User: A tyrosine in a loop of YdiL, an uncharacterized Escherichia coli protein, offers an antibody Fv both a ring to lean on and a hydroxyl to hydrogen-bond with.

The target is: MNAYELQALRHIFAMTIDECATWIAQTGDSESWRQWENGKCAIPDRVVEQLLAMRQQRKKHLHAIIEKINNRIGNNTMRFFPDLTAFQRVYPDGNFIDWKIYQSVAAELYAHDLERLC

The starting Fv is: VH: QVQLQQSGPRLVRPSQTLSLTCAISGDSITAEIVSWSWIRQSPSRGLEWLGRTYYKVEWLNDYAVSVKSRITVNPDTSRNQFTLQLNSVTPEDTALYYCARKYDDVFGMKPDTFDYWGQGTLVTVSS VL: QSALTQPASVSGSPGQSITISCTGTSSDVGRHNFVNWYQQHPDKAPKVLLYEVSKRISGVSSRFSGSKSGNTASLTISGLQAEDQADYHCSSYGRNNIIVFGGGTKLTVL

Computed backbone of the complex, before any changes:
């Protein structure tokens, strides 16, 4: 994973550098994250592993939802949650990362005309 | 904890309407990503899903093809319950009737399973 | 007639393994992986064991496993125990967002 791919994944998940430092790196050190995205420092392997796990989870959810759509399961609408509190009312065990993965999936499905958002 | 409590008559005459009620506690009938189903069980046919109601922006229904012309499942938000109406019953409608909650989680954070069931109501259709 | 075909009964001895089949069509079991298995003891409502063919609900023993090939899903119970004696039901999504069940299989542990 290079600096461009790191930045691209952060944008895909709609996360700020501060949020990535808190929830992905789990250090709260936004300056280190900025240096990784600028190519000034190498990205720690544990951060790469977590981001690749998030990307894989996102891919699994997209694939499962598209499979349901192709089999006419559901009504082609998906909730879009404005904040973590709203997400947790529906998914009480969901954390910040789960919410961002969900939001990224919902946004992509809308962008492809596969789901309406509500 | 979620609990489903069924009520309704146990004996119905042929050609009449079978009506059952399922009262929900520990959850709201408008809860998201769930649906509220009626399922019946007989020795000859096993479990048979009849239909559901659920809230997503508006109230929606899906019904099994075999009963679609005779069935209605209605929510009652003020009483937090839902009802089954099955018209024009025959002895073939004799069965143990369950209400059940099912996750219909498109995103897949919850297993799409029937996780809470009512106690069952044995309904006999006989002259 | 149930939409999914299961054997009416299966038997086995304690410690053995048994398999219960659930055969549908290319429009349900053969089309997707939304296949569930439910266990039902006498006078009780069904309880979910597996979802998505092979995924166990939290707290379900690893003695219960599932697989699918073509239009047939299978529930395998290894190391049979007396408490496994029950009825077993499969379910799937059918056409147009409906749900279909198998006819049920009575498992007897001898």
């Amino acid at each position: 994973m290079n600096a461009y791919e790191l930045q691209a994944l952060r944008h895909i998940f709609a996360m700020t550098i501060d949020e990535c430092a808190t929830w992905i790196a789990q250090t709260g050190d936004s300056e280190s994250w900025r240096q990784w995205e600028n190519g000034k420092c190498a990205i720690p392997d544990r951060v790469v592993e977590q981001l690749l796990a998030m990307r894989q989870q996102r891919k699994k959810h997209l694939h499962a939802i598209i499979e349901k759509i192709n089999n006419r399961i559901g009504n082609n609408t998906m909730r879009f949650f404005p904040d973590l509190t709203a997400f947790q009312r529906v998914y009480p065990d969901g954390n910040f990362i789960d919410w961002k993965i969900y939001q990224s999936v919902a946004a992509e499905l809308y962008a492809h005309d596969l789901e309406r958002l509500c | 904890q979620v609990q489903l409590q069924q009520s309704g008559p146990r004996l119905v005459r042929p050609s009449q309407t079978l009506s059952l009620t399922c009262a929900i506690s520990g959850d709201s009938i408008t809860a998201e990503i769930v649906s509220w189903s009626w399922i019946r069980q007989s020795p000859s046919r096993g479990l048979e899903w009849l239909g559901r109601t659920y809230y997503k922006v508006e109230w929606l229904n899906d019904y099994a093809v075999s009963v679609k012309s005779r069935i209605t499942v209605n929510p009652d938000t003020s009483r937090n319950q839902f009802t089954l109406q099955l018209n024009s019953v025959t002895p073939e409608d004799t069965a143990l009737y369950y209400c059940a909650r099912k996750y219909d989680d498109v995103f897949g954070m919850k297993p799409d399973t029937f996780d809470y069931w009512g106690q069952g109501t044995l309904v006999t259709v006989s002259s | 007639q149930s939409a999914l075909t299961q054997p009416a009964s299966v038997s086995g001895s304690p410690g053995q393994s048994i398999t219960i089949s659930c055969t549908g069509t290319s429009s349900d079991v053969g089309r997707h992986n939304f296949v569930n298995w439910y266990q039902q003891h006498p006078d009780k409502a069904p309880k979910v064991l597996l979802y998505e063919v092979s995924k166990r609900i939290s707290g379900v023993s690893s003695r219960f496993s599932g697989s699918k090939s073509g239009n047939t899903a299978s529930l395998t119970i290894s190391g049979l125990q007396a408490e496994d004696q029950a009825d077993y039901h499969c379910s799937s999504y059918g056409r147009n967002n409906i749900i279909v069940f198998g006819g049920g299989t009575k498992l007897t542990v001898l």

How do they meet?

Expert: That tyrosine is Y91, and VH I33, VH D105 and VH M109 gather around it. CDR-H3 also reaches the target's helices, while VL covers the stretch from E67 to G74. Binder residues carry VH or VL, unprefixed residues are the target's, and numbering is sequential along each chain. None of these binders has been made or tested, so structures and outcomes alike are predictions. Each candidate is compared with the parent, the best design so far.

User: VL Y93 rests against I73. What does VL Y93→F do to binding?

Expert: Predicted binding is about unchanged, and the parent stays. Phenylalanine keeps the contact with I73, which suggests that the ring does the work and the hydroxyl is dispensable.

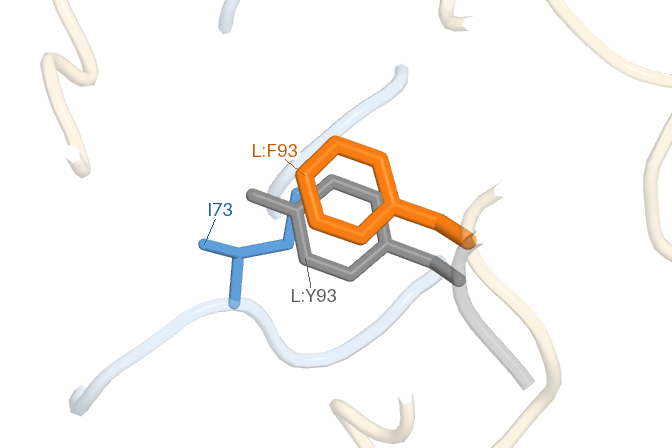
VL Y93→F beside I73, with the old side chain gray, the new one orange and target residues blue. The close-ups each come from a single predicted structure, whose polar contacts are dashed; some don't hold up in repeat predictions, and the text doesn't count them.

User: VH G108 in CDR-H3 only grazes H61. Does the VH G108→L candidate bind more tightly than the parent?

Expert: No, about as tightly in the prediction, so glycine stays. Leucine reaches the helical A64, but VH V106 shifts from I65 to M78. The bulk may rearrange the packing without improving it.

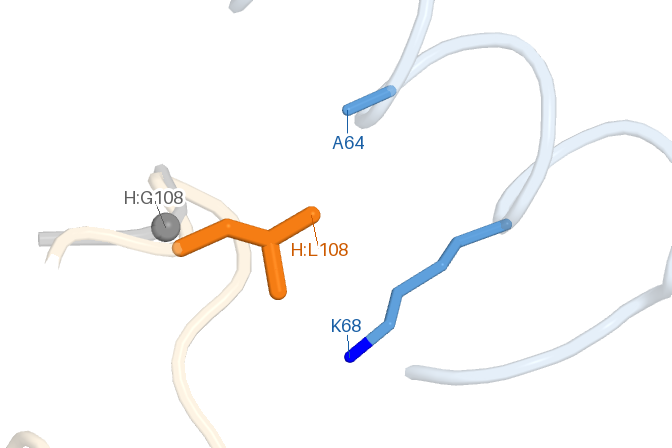
VH G108→L with target A64 and K68.

User: VH K56 hydrogen-bonds to the side chain and backbone of T77, and VH M109 lies against Y91 and D98. Does VH K56→V with VH M109→K retain, exceed or fall short of the parent's binding?

Expert: It is predicted to fall short, and both swaps are dropped. Valine touches T77, but its side chain cannot hydrogen-bond. The new lysine keeps Y91 and loses D98. Either loss could be responsible, since the swaps come together.

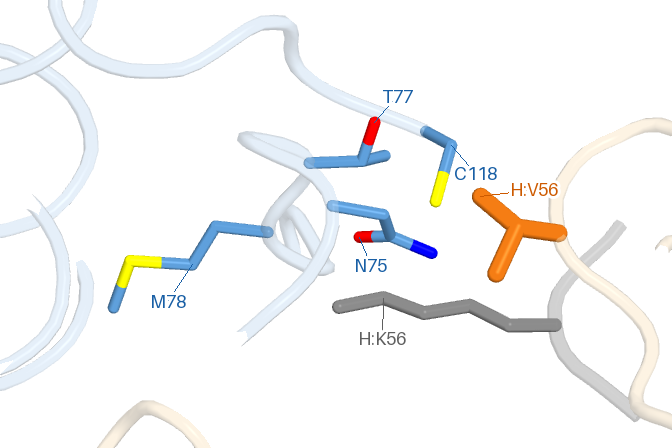
VH K56→V with target N75, T77, M78 and C118.

User: VH K110 brushes D93, while VL F34 sits against E67, K68 and I73. Would a candidate with VH K110→Y and VL F34→Y be preferred over the parent?

Expert: Yes, it is predicted to bind better and becomes the parent. VH Y110 settles against Y91, and VL Y34 keeps K68 and I73 while leaving E67. The added contact between aromatic rings is a plausible reason, though neither swap can take the credit alone.

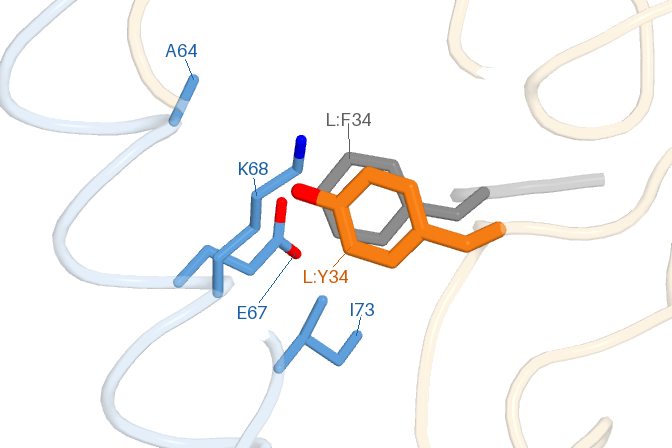
VL F34→Y with target A64, E67, K68 and I73.

User: VH V57 touches C118, and VL Y93 touches I73. Up, down or flat: binding after VH V57→S plus VL Y93→F?

Expert: Flat, as computed, so neither is kept. Serine still meets C118 and phenylalanine still meets I73. Both contacts seem to tolerate a modest change in polarity.

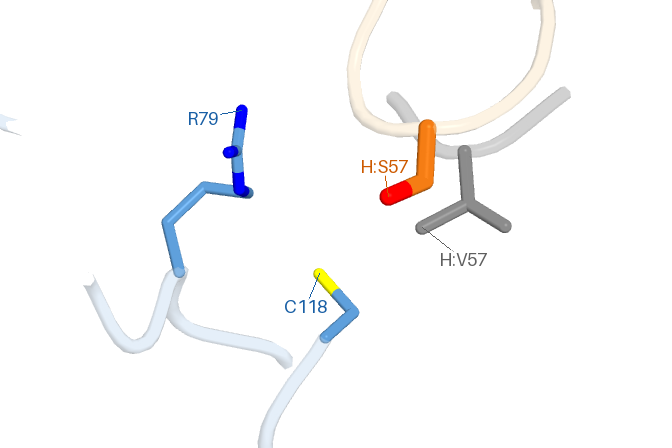
VH V57→S with target R79 and C118.

User: VL N97 hydrogen-bonds to the backbone of G74. Is VL N97→H neutral as far as binding goes?

Expert: Yes, it is predicted to be neutral, and asparagine stays. Histidine gives up the hydrogen bond and leans on I73 instead, perhaps an even trade.

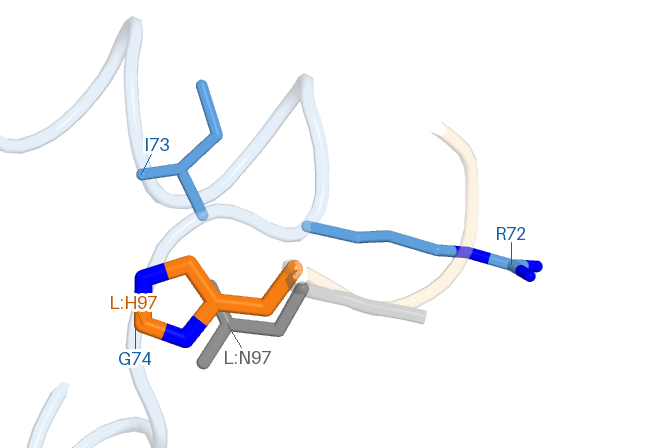
VL N97→H with target R72, I73 and G74.

User: VH Y110 lies against Y91. What consequence does VH Y110→L have?

Expert: Predicted binding becomes weaker, so tyrosine stays. Leucine still touches Y91, but its branched side chain may fit that ring less well than a flat one does. The salt bridge from VH D112 to K68 also disappears.

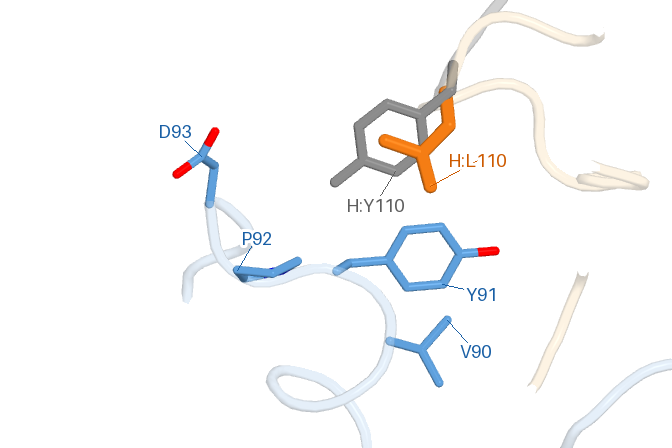
VH Y110→L with target V90, Y91, P92 and D93.

User: VH V106 makes a nonpolar contact with I65. Does the VH V106→K candidate bind more tightly than the parent?

Expert: Yes, it is modelled as tighter, and the swap carries forward. Lysine keeps I65, lies along E115 and forms a salt bridge with it, and hydrogen-bonds to the backbone of N75 and T77. Its carbon chain probably stands in for valine, while its charged tip reaches oxygen atoms that valine cannot use.

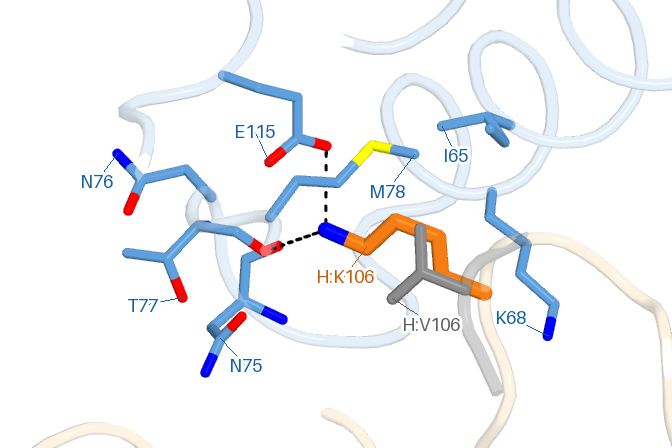
VH V106→K with target I65, K68, N75, N76, T77, M78 and E115.

User: VH K106 now links I65, N75, T77 and E115. Does VH K106→W retain, exceed or fall short of the parent's binding?

Expert: It falls short in the prediction, and lysine stays. Tryptophan spreads over I65, K68, I73 and G74, but loses the salt bridge and the backbone hydrogen bonds. Broad packing is apparently a poor substitute for those polar partners.

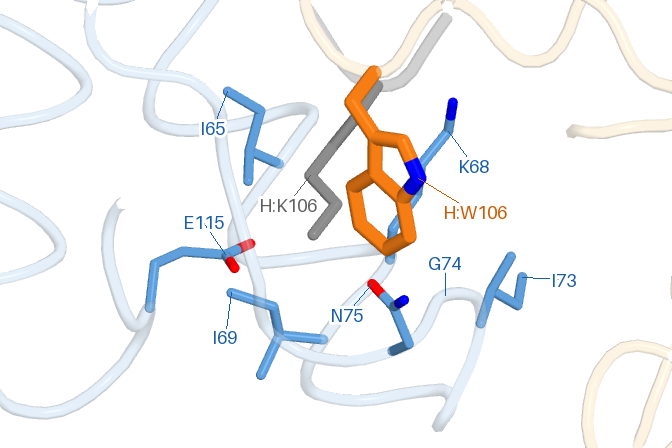
VH K106→W with target I65, K68, I69, I73, G74, N75 and E115.

User: In this parent, with VH K106 present, VH Y110 still rests on Y91. Would VH Y110→L be preferred here?

Expert: No, the parent is predicted to bind better and is kept. Leucine again touches Y91, while VH K106 loses its hydrogen bond to N75. The same outcome in two backgrounds strengthens the inference that tyrosine suits this spot better than leucine.

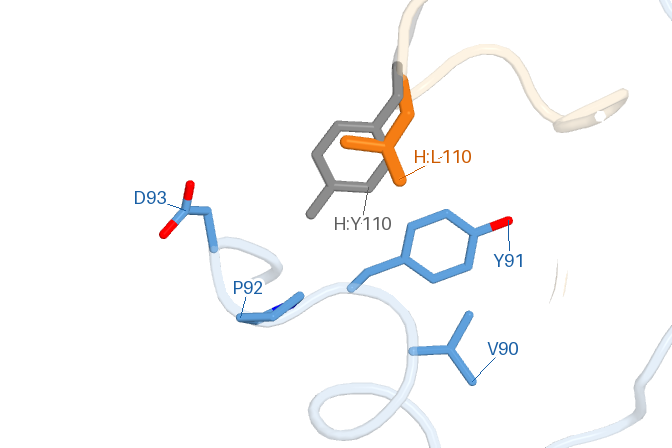
VH Y110→L in the parent carrying VH K106, with target V90, Y91, P92 and D93.

User: VL H32 in CDR-L1 contacts I73. Up, down or flat after VL H32→V?

Expert: Computed binding is flat, so histidine remains. Valine touches both N71 and I73, suggesting that a small nonpolar side chain covers this patch about as well as the ring does.

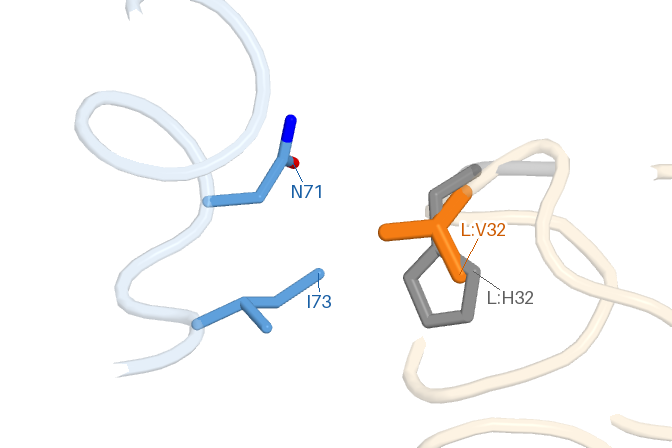
VL H32→V with target N71 and I73.

User: VH M109 and VH Y110 both press on Y91. Is VH M109→F together with VH Y110→G a neutral change?

Expert: Yes, neutral by prediction, and the parent stands. Glycine makes no lasting contact, phenylalanine turns to K60 and H61, and VH F107 picks up Y91. This repacking of CDR-H3 may offset the missing tyrosine, so the pair does not show that glycine alone is harmless.

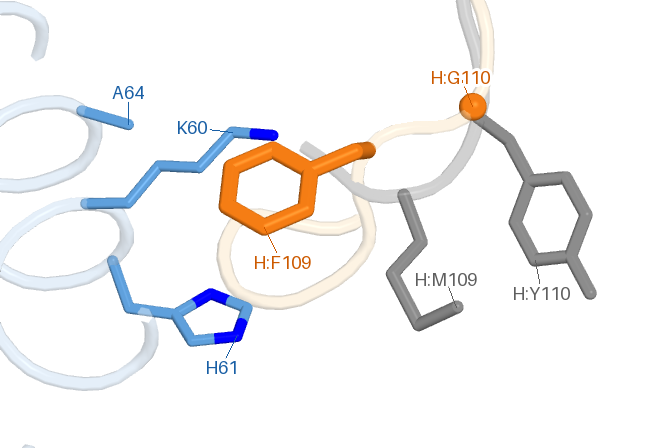
VH M109→F and VH Y110→G, with the old binder laid onto the new pose, beside target K60, H61 and A64.

User: VH Y110 meets Y91, while VL N97 touches I73 and bonds to the backbone of G74. What do VH Y110→E and VL N97→G together do to binding?

Expert: Predicted binding hardly changes, and neither swap is kept. Glutamate sits near the like-charged D93, and glycine only skims R72 and I73. Both look unfavorable, so the local contacts do not explain the result. Compensation may come from VH F107 gaining Y91 and VL Y34 hydrogen-bonding to E67.

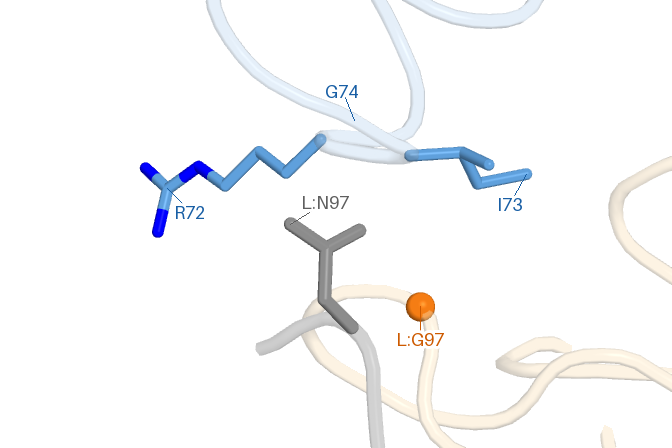
VL N97→G with target R72, I73 and G74.

User: VH F107 nestles among the helical residues H61, I101, Y102 and V105, and its backbone hydrogen-bonds to H61. Does the VH F107→Q candidate bind more tightly?

Expert: No, it is predicted to bind less tightly, so phenylalanine stays. Glutamine preserves the backbone bond and touches H61 and Y102, but lets go of I101 and V105. A polar amide is probably a poor match for this largely nonpolar pocket.

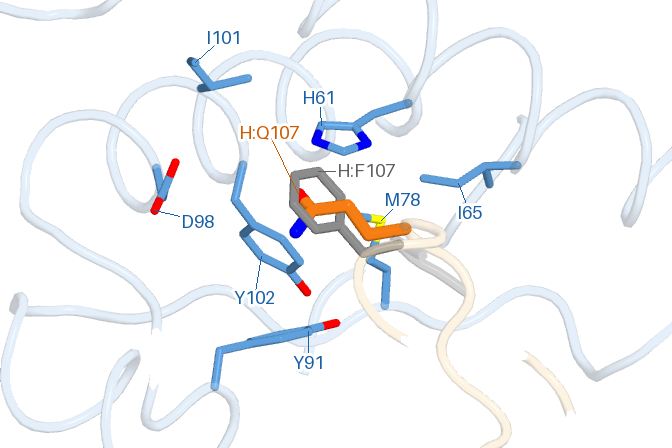
VH F107→Q with target H61, I65, M78, Y91, D98, I101 and Y102.

User: VH Y103 in CDR-H3 has no persistent contact with the target. Does VH Y103→I retain, exceed or fall short of the parent's binding?

Expert: It is predicted to exceed it, and this candidate becomes the parent. Isoleucine makes no lasting contact either, although VH M109 now reaches G94. Direct contacts do not explain the gain; an effect on the shape of the loop is one possibility.

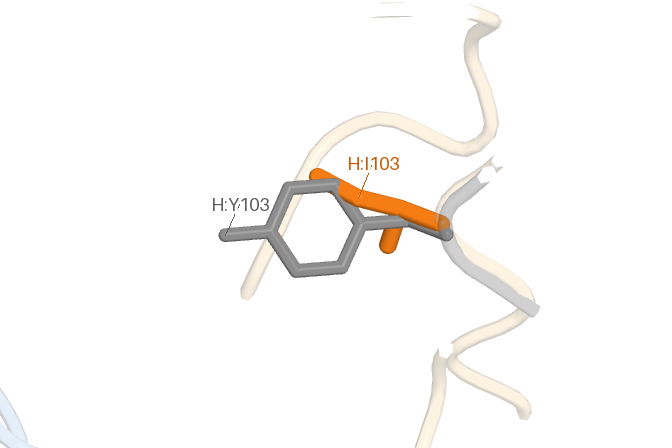
VH Y103→I, with no target residue close enough to be drawn.

User: VH G108 sits just within reach of H61. Would VH G108→S be preferred over the parent?

Expert: No, neither is expected to bind better, and glycine stays. Serine only brushes H61 and A64. Taken with the leucine result, this suggests that the position has room for a side chain but gains little from either one.

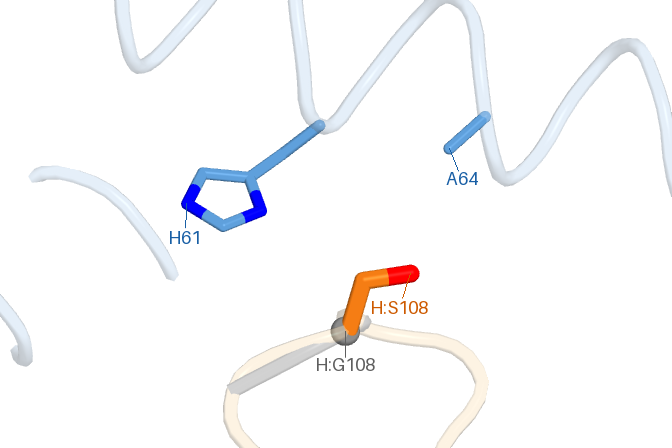
VH G108→S with target H61 and A64.

User: VH F107 still sits among H61, I101, Y102 and V105. Up, down or flat after VH F107→S?

Expert: Far down in the prediction, and the swap is dropped. Serine keeps the backbone bond to H61, touches Y102 and adds a hydrogen bond to Y91, but the rest of the ring's packing is gone. Next door, VH K106 loses its bonds to the backbone of N75 and T77. The ring probably both fills the pocket and steadies the loop.

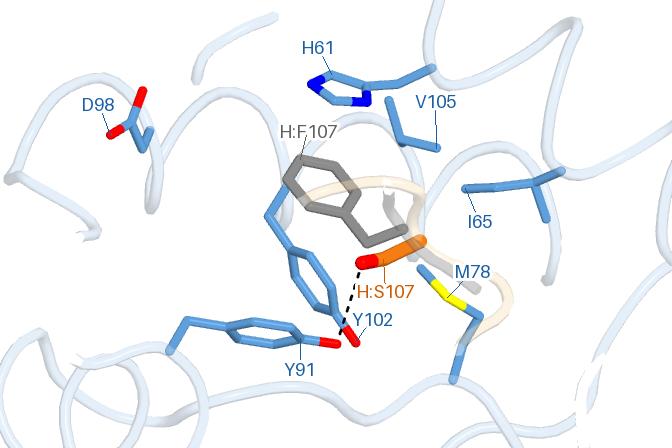
VH F107→S with target H61, I65, M78, Y91, D98, Y102 and V105.

User: Which design ranks best overall?

Expert: The one carrying VH Y103→I, VH V106→K, VH K110→Y and VL F34→Y. It is predicted to bind far better than the start, with moderate confidence in the modelled interface.

Its sequence is: VH: QVQLQQSGPRLVRPSQTLSLTCAISGDSITAEIVSWSWIRQSPSRGLEWLGRTYYKVEWLNDYAVSVKSRITVNPDTSRNQFTLQLNSVTPEDTALYYCARKIDDKFGMYPDTFDYWGQGTLVTVSS VL: QSALTQPASVSGSPGQSITISCTGTSSDVGRHNYVNWYQQHPDKAPKVLLYEVSKRISGVSSRFSGSKSGNTASLTISGLQAEDQADYHCSSYGRNNIIVFGGGTKLTVL

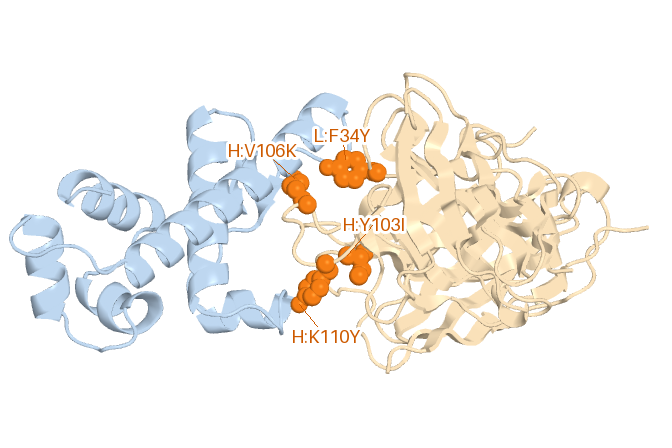
The whole final complex, with the target pale blue, the binder pale orange and side chains that differ from the start as orange spheres.

User: What does this target want from a binder?

Expert: The predictions favor a CDR-H3 with an aromatic anchor beside a long, positively charged side chain. VH F107 fills the pocket formed by H61, I101, Y102 and V105, while VH K106 reaches past I65 to E115 and the backbone of N75 and T77. They also favor VH Y110, which in the final model rests on Y91 and hydrogen-bonds to D93, though some paired swaps replace it without loss. Isoleucine is preferred to tyrosine at VH 103, apparently for an indirect reason.

Around this core, the model has salt bridges from VH E32 to R79 and from VH D112 to K68, neither probed by a swap. VH K56 and VH M109 are best kept, since replacing them together lowers predicted binding. VL covers the I73 loop and tolerates the swaps tried at VL 32, 93 and 97, while VL Y34 is supported only jointly with VH Y110.

The predictions argue against glutamine and especially serine at VH 107, tryptophan in place of VH K106, and leucine at VH 110. They favor matching each side chain to the chemistry around it, since an added contact alone often leaves predicted binding where it is.